User: The target is a transcriptional regulator from Archaeoglobus, possibly just one domain of it: MDSESDIPKLKSEEEIREILKVISRKGVGEILKSLRNSPKKFSQIMFETRLNPSIIDRHLKALSKLGLVTKEGENYKLTSCGVYVLKIFDDLYKAINP

The starting design is an 81-residue minibinder: NNFVSEKSIALRKILRELLKQYNKKLAKLIELEAQGKIGSEEYKKNYAEAMKLAEQYDKYYEMLNEAEKEDKEEDKKEKKQ

Structure prediction before any mutation:
């Protein structure tokens, strides 16, 4: 039925752990925030985050493998999953720093 | 994976040189920010130069991505036999 198909199958603990591991890496939050409002080219991410481009490259590849970011032409954008992950970051930050 | 074309090697060298230049400008911006000089003409000049270097890096980064895609395709042809 449509309601059950709207809720994806539960990811394994190992898959969830990998997502948590990647999104906790230094710099990943900044990349996700850089993509919050619009798709961006690599240069825009570089300049906005001030991260080393080799680090950005590694993070973008990891985020893409996890399905949080996708590349359309030269532009990177958040997937719908990536948007939810960024909201989780925002909510966690607010919960800790009210 | 095994095959790296001369084009890819050359692009990697260009990217390393651009990164050195970019990092010098970024370091200068950070220094000026610490001095409270964000509104200065020196800051604006270095900001524009850093942005231009990042755009040049992006251009060659995209060319490298394409060259590495071609390298993988050539590697596949050699291994299909």
């Amino acid at each position: 039925m449509d309601s059950e198909s709207d809720i994806p199958k539960l990811k394994s603990e190992e898959e969830i752990r990998e997502i948590l591991k990647v999104i906790s890496r230094k710099g990943v939050g900044e990349i996700l925030k850089s993509l919050r409002n619009s798709p961006k080219k690599f240069s825009q991410i570089m300049f906005e985050t001030r991260l080393n481009p080799s680090i950005i490259d590694r993070h973008l590849k990891a985020l893409s493998k996890l399905g949080l970011v996708t590349k359309e032409g030269e532009n990177y954008k958040l997937t719908s999953c990536g948007v939810y992950v960024l909201k989780i970051f925002d909510d966690l930050y607010k919960a800790i720093n009210p | 994976n095994n095959f790296v074309s001369e084009k890819s090697i050359a692009l990697r060298k260009i990217l390393r040189e651009l990164l050195k230049q970019y990092n010098k400008k970024l370091a200068k911006l950070i220094e000026l920010e610490a001095q409270g000089k964000i509104g200065s003409e020196e800051y604006k000049k270095n900001y524009a130069e850093a942005m231009k270097l990042a755009e040049q890096y992006d251009k060659y980064y995209e060319m490298l991505n394409e060259a590495e895609k071609e390298d993988k395709e050539e590697d596949k042809k050699e291994k299909k036999q």

Where do they meet?

Advisor: The site includes the target's helical residues F42, S43, M46, F47, P53 and D57, with R50 and E74 in loops and K71 on a strand. The binder covers it with its first helix, including L19, Y22 and L26, and its second, including Y47, M51, Y57, D58, Y61 and E62. All structures and outcomes here are model predictions, so experiments might show something different.

User: Each trial builds on the best design so far, the incumbent. How is binding affected by L26Y+Y47N+E62K?

Advisor: Very negatively, by prediction. Originally, binder L26 rests against target R50, Y47 against target F47, and E62 pairs with target K71. The variant has no reliable pose, and no single mutation can be blamed.

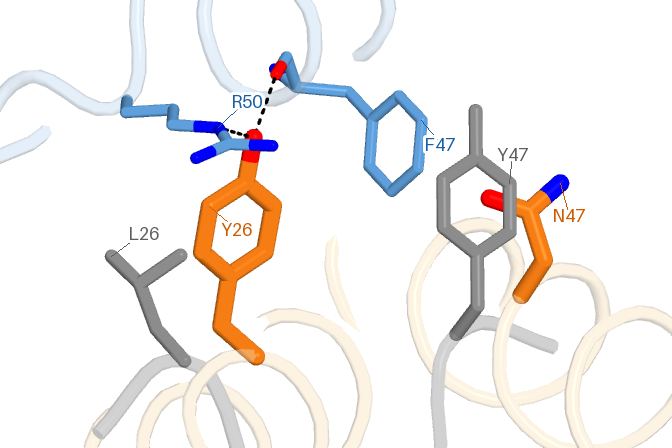
L26Y and Y47N near target F47 and R50, with old side chains gray, new ones orange and target residues blue. In every panel, a dashed line is a polar contact in that particular model; only those that persist from model to model count as bonds in the text.

User: Rank M51E+A54V+N65F against the incumbent.

Advisor: The incumbent is predicted to bind far more strongly. V54 and F65 turn glancing contacts into packing, against target S43 and M46 and target K71 respectively. E51 still meets target F47, where a charge may suit the ring poorly, though that mutation isn't isolated.

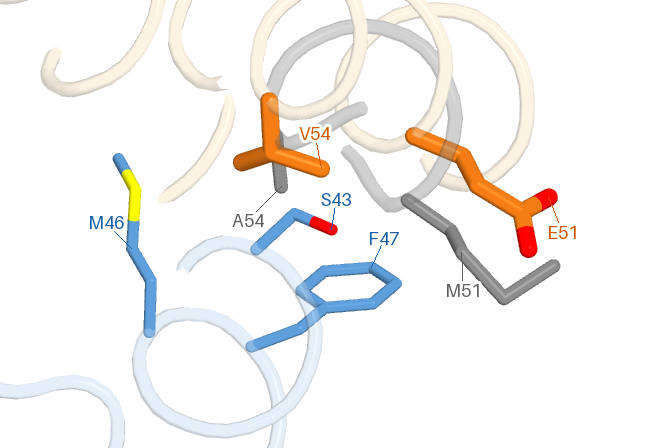
A54V and M51E beside target S43, M46 and F47.

User: Does D58I bind more tightly or more loosely?

Advisor: More loosely, the prediction says. Binder D58 hydrogen-bonds to the backbone of target F42 and S43 and to the S43 side chain. Isoleucine keeps the packing but cannot make those bonds, which may explain why the pose shifts.

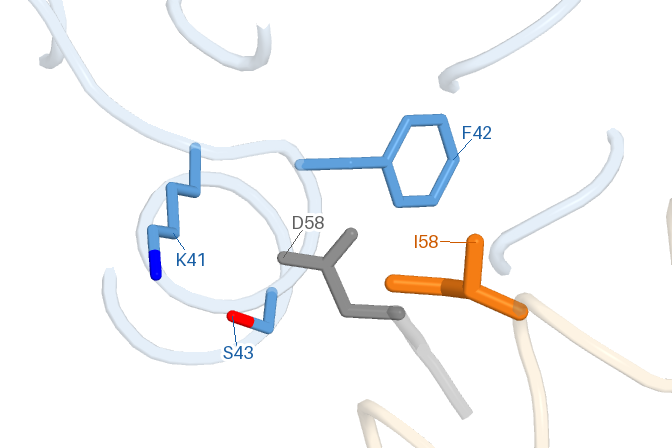
D58I with target K41, F42 and S43.

User: State how E62K alone alters the interaction.

Advisor: The modelled interaction is diminished. Binder E62 loses its salt bridge to target K71, and the lysine puts another positive charge there. A new bridge to target E74 apparently doesn't compensate.

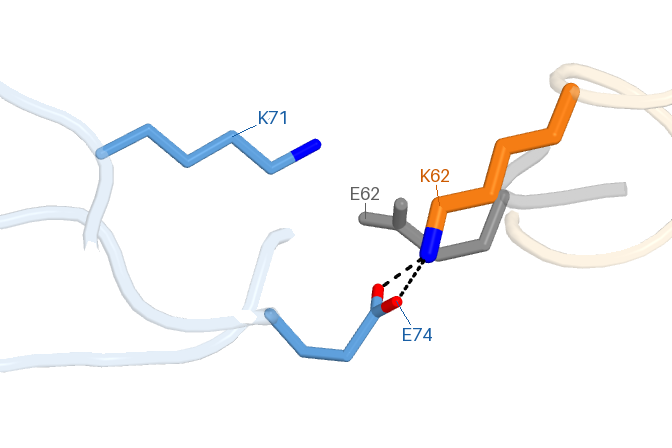
E62K alongside target K71 and E74.

User: Is Y61V worth it?

Advisor: Probably not; binding is predicted to fall sharply. Binder Y61 lies against target F42 and hydrogen-bonds to target D57. Valine seems too short to keep either contact, and binder D58 loses its hydrogen bonds too.

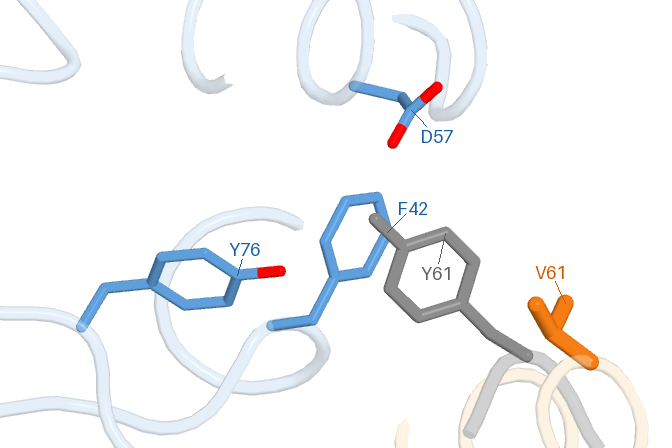
Y61V near target F42, D57 and Y76.

User: What does Y22N+Y47R+D58S do to binding?

Advisor: It greatly weakens predicted binding, leaving no dependable pose. The binder's rings over target M46 and F47 go, along with the carboxylate that holds target S43. Their shares of the loss can't be separated.

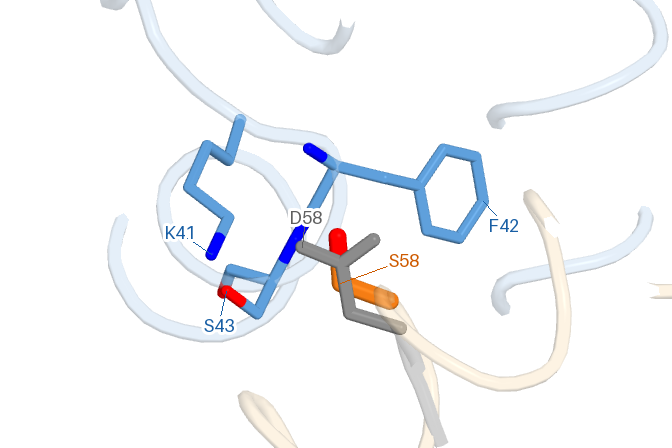
D58S, laid onto the earlier design's pose, with target K41, F42 and S43.

User: Which ranks higher, Y22E or the incumbent?

Advisor: The incumbent, by a wide predicted margin. Binder Y22 covers target M46 and F47, and with glutamate the binder can't be placed confidently. A charge is probably a poor replacement for a ring on this greasy patch.

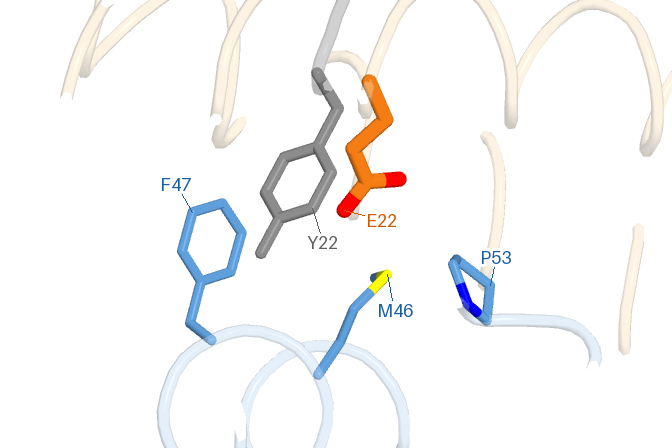
Y22E beside target M46, F47 and P53.

User: Is L19V tighter or looser?

Advisor: Looser, as computed. Both side chains touch target P53, so the contacts say little, but the shorter valine may fill the space less well.

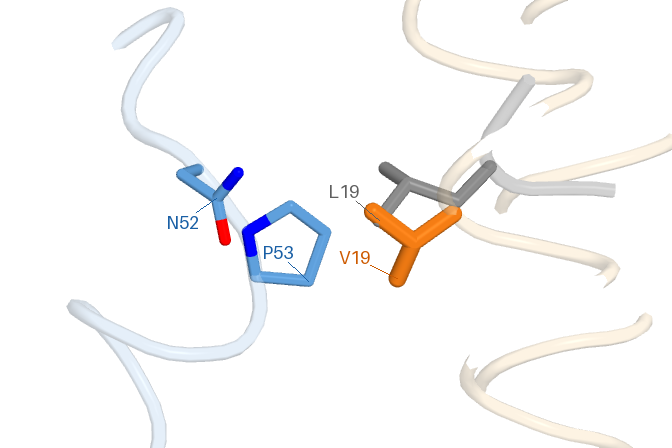
L19V next to target N52 and P53.

User: Describe the effect of L26F+Y47W+M51R.

Advisor: The predicted interaction is greatly diminished, with no trustworthy pose. The original binder residues sit against target R50 and F47. Larger rings and a new charge could crowd that area, but this is a guess.

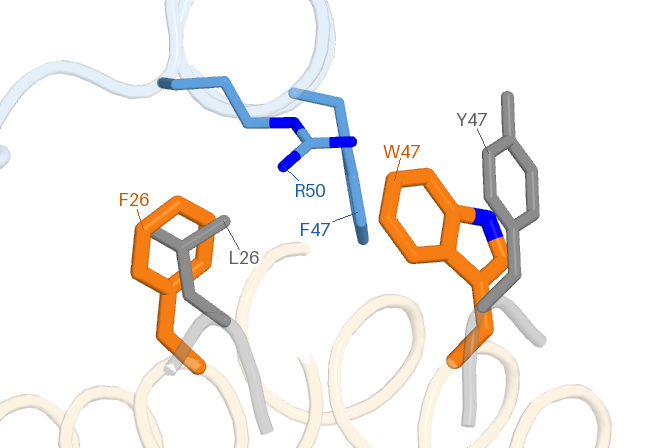
Y47W and L26F around target F47 and R50.

User: I'm thinking about Y22F. Is it worthwhile?

Advisor: Probably not; a large drop in binding is expected. The ring still meets target M46 and F47, while binder A50 loses target F47 and binder D58 loses target F42. The hydroxyl seems to matter, though the contacts don't reveal why.

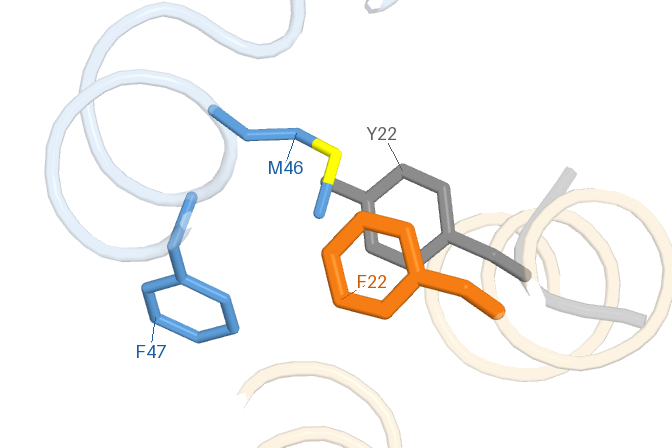
Y22F with target M46 and F47.

User: How does binding respond to Y22H+Y47H+E62L?

Advisor: Very negatively in the prediction, which settles on no pose. The binder's rings at target F47 become smaller and more polar, and its salt bridge to target K71 is removed. Any of these could contribute.

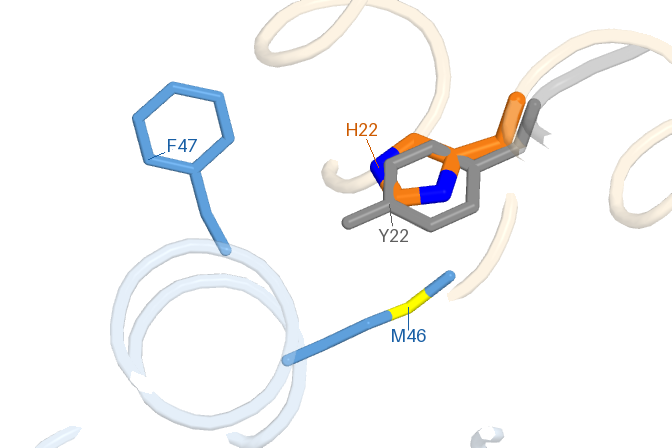
Y22H beside target M46 and F47.

User: Rank Y57H against the incumbent.

Advisor: The incumbent appears stronger in the model. Binder Y57 spans target F42, M46 and P53. Histidine keeps F42 and M46 but misses P53, suggesting that the larger ring's reach matters.

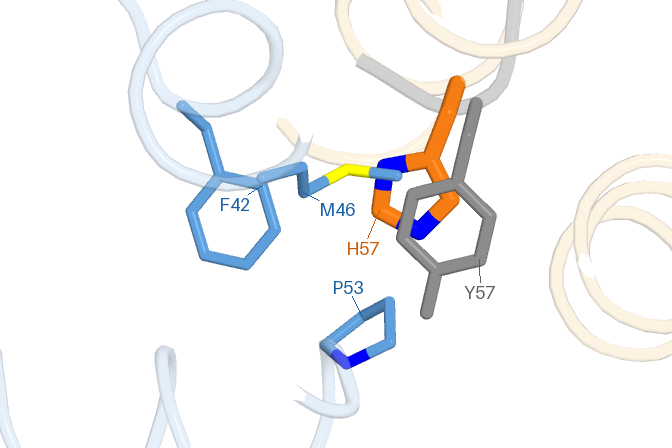
Y57H among target F42, M46 and P53.

User: Does L19Y tighten or loosen binding?

Advisor: It tightens predicted binding and becomes the incumbent. Tyrosine keeps target P53 and also reaches target M46. Together with the valine result, this suggests that position 19 rewards a larger side chain. Elsewhere, binder E68 gains a salt bridge to target K61, while D58 loses target F42.

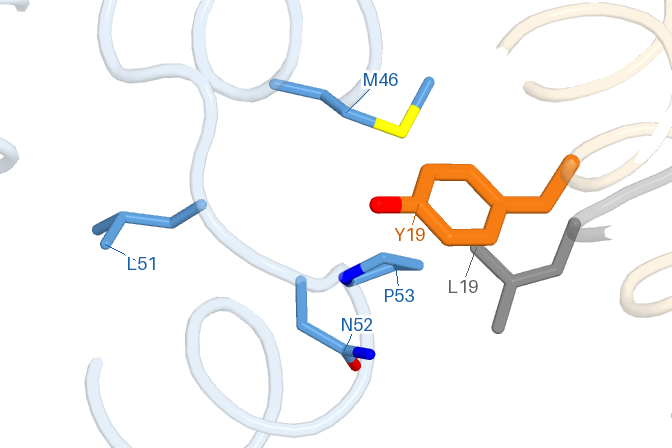
L19Y near target M46, L51, N52 and P53.

User: State what adding A54L does.

Advisor: The computed interaction is enhanced, so A54L is carried forward with L19Y. Alanine only grazes target S43. Leucine nestles against S43 and F47, with a backbone hydrogen bond to S43, plausibly filling a gap. The earlier valine came with other mutations, so it isn't a fair comparison.

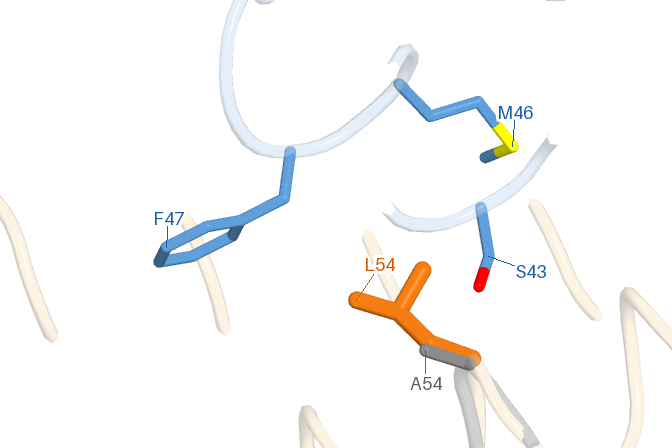
A54L with target S43, M46 and F47.

User: Is Y22A+D58H+E62K worth trying?

Advisor: Probably not; predicted binding plunges and the pose becomes uncertain. The binder gives up its ring on target M46 and F47 and the carboxylates facing target S43 and K71. Each position has already suffered from a single mutation.

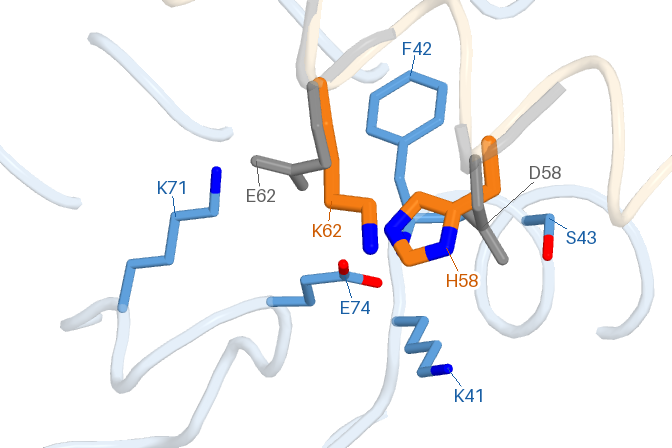
D58H and E62K, laid onto the earlier design's pose, with target K41, F42, S43, K71 and E74.

User: How is binding affected by L54M+N65L+A67S?

Advisor: Positively, by prediction, and all three join the incumbent. Binder M54 keeps leucine's contacts and adds target Q44, perhaps through its longer, flexible chain. L65 only brushes the target, and position 67 makes no lasting contact before or after. The credit can't be assigned to one mutation.

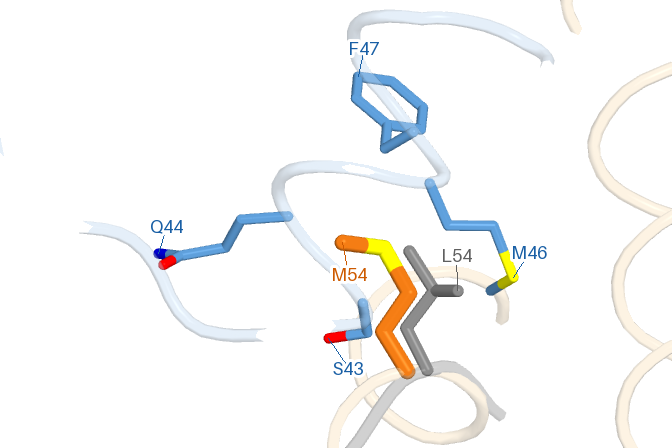
L54M beside target S43, Q44, M46 and F47.

User: Which is stronger, L26M+Y61R+L65Y or the incumbent?

Advisor: The incumbent is predicted to be stronger. Binder M26 retains target F47 and R50, R61 trades tyrosine's hydrogen bond to target D57 for a salt bridge, and Y65 leans on target K71. Binder Y22 loses target F47, which may matter, but the cause is unclear.

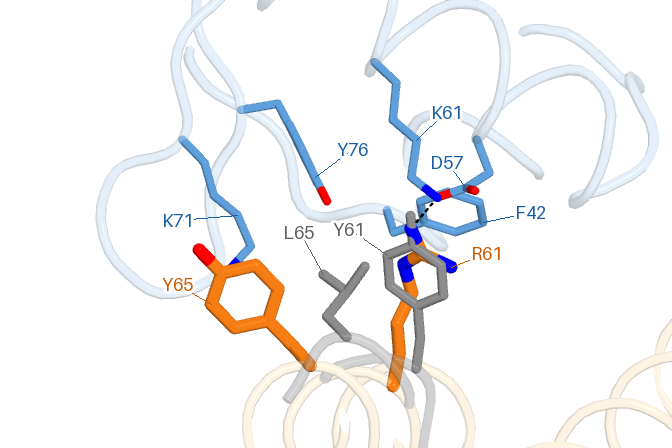
Y61R and L65Y near target F42, D57, K61, K71 and Y76.

User: Does Y61D bind more tightly or more loosely?

Advisor: Far more loosely, as modelled. Aspartate scarcely reaches target F42 and loses the hydrogen bond to target D57, itself an acid. Like valine, it probably lacks the length and the donor group this position needs.

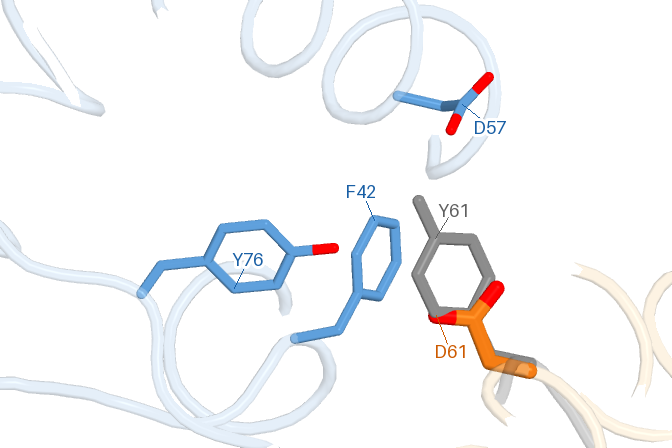
Y61D with target F42, D57 and Y76.

User: State how E62D alters the interaction.

Advisor: It leaves the predicted interaction about the same, and the incumbent stays. Aspartate keeps the salt bridge to target K71, though it no longer rests against target E74. Charge seems to matter more than length here.

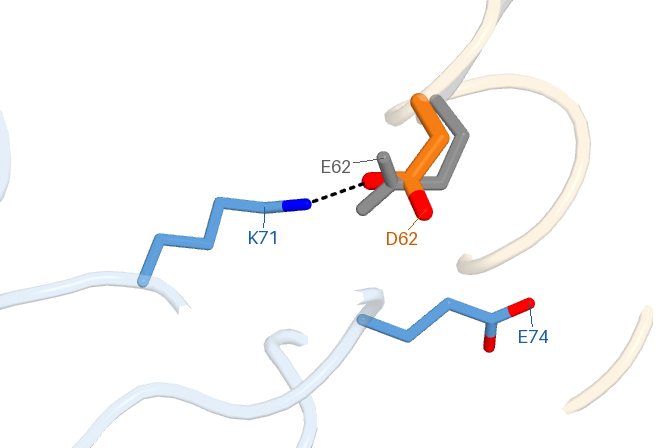
E62D alongside target K71 and E74.

User: Which design is best overall, and what does this target want?

Advisor: The best carries L19Y+A54M+N65L+A67S, with a confidently modelled interface and far stronger predicted binding than the start: NNFVSEKSIALRKILRELYKQYNKKLAKLIELEAQGKIGSEEYKKNYAEAMKLMEQYDKYYEMLLESEKEDKEEDKKEKKQ

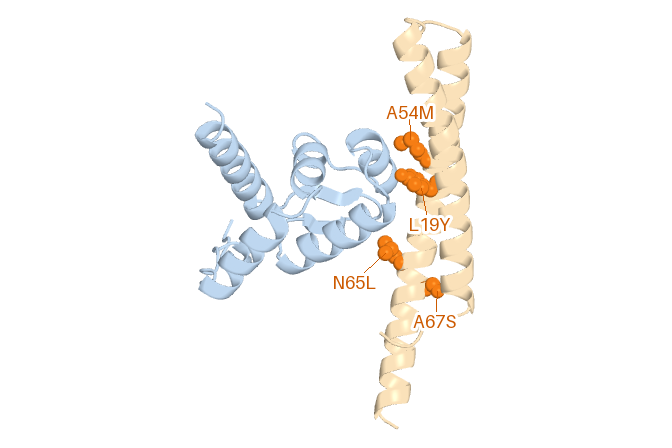
The final complex, with the target pale blue, the binder pale orange and side chains that differ from the start as orange spheres.

The predictions favor broad coverage of target F42, M46, F47 and P53, using tyrosines at binder positions 19, 22 and 57 and leucine or methionine at 54. Binder L26 and M51 also cover F47, though neither is tested alone. Around that patch, they favor D58 for hydrogen bonds to target S43, Y61 to reach target F42 and D57, and either acid at 62 for target K71.

They disfavor smaller side chains at binder positions 19, 57 and 61, isoleucine at 58 and lysine at 62. Position 22 looks especially strict, since even phenylalanine brings a large predicted loss.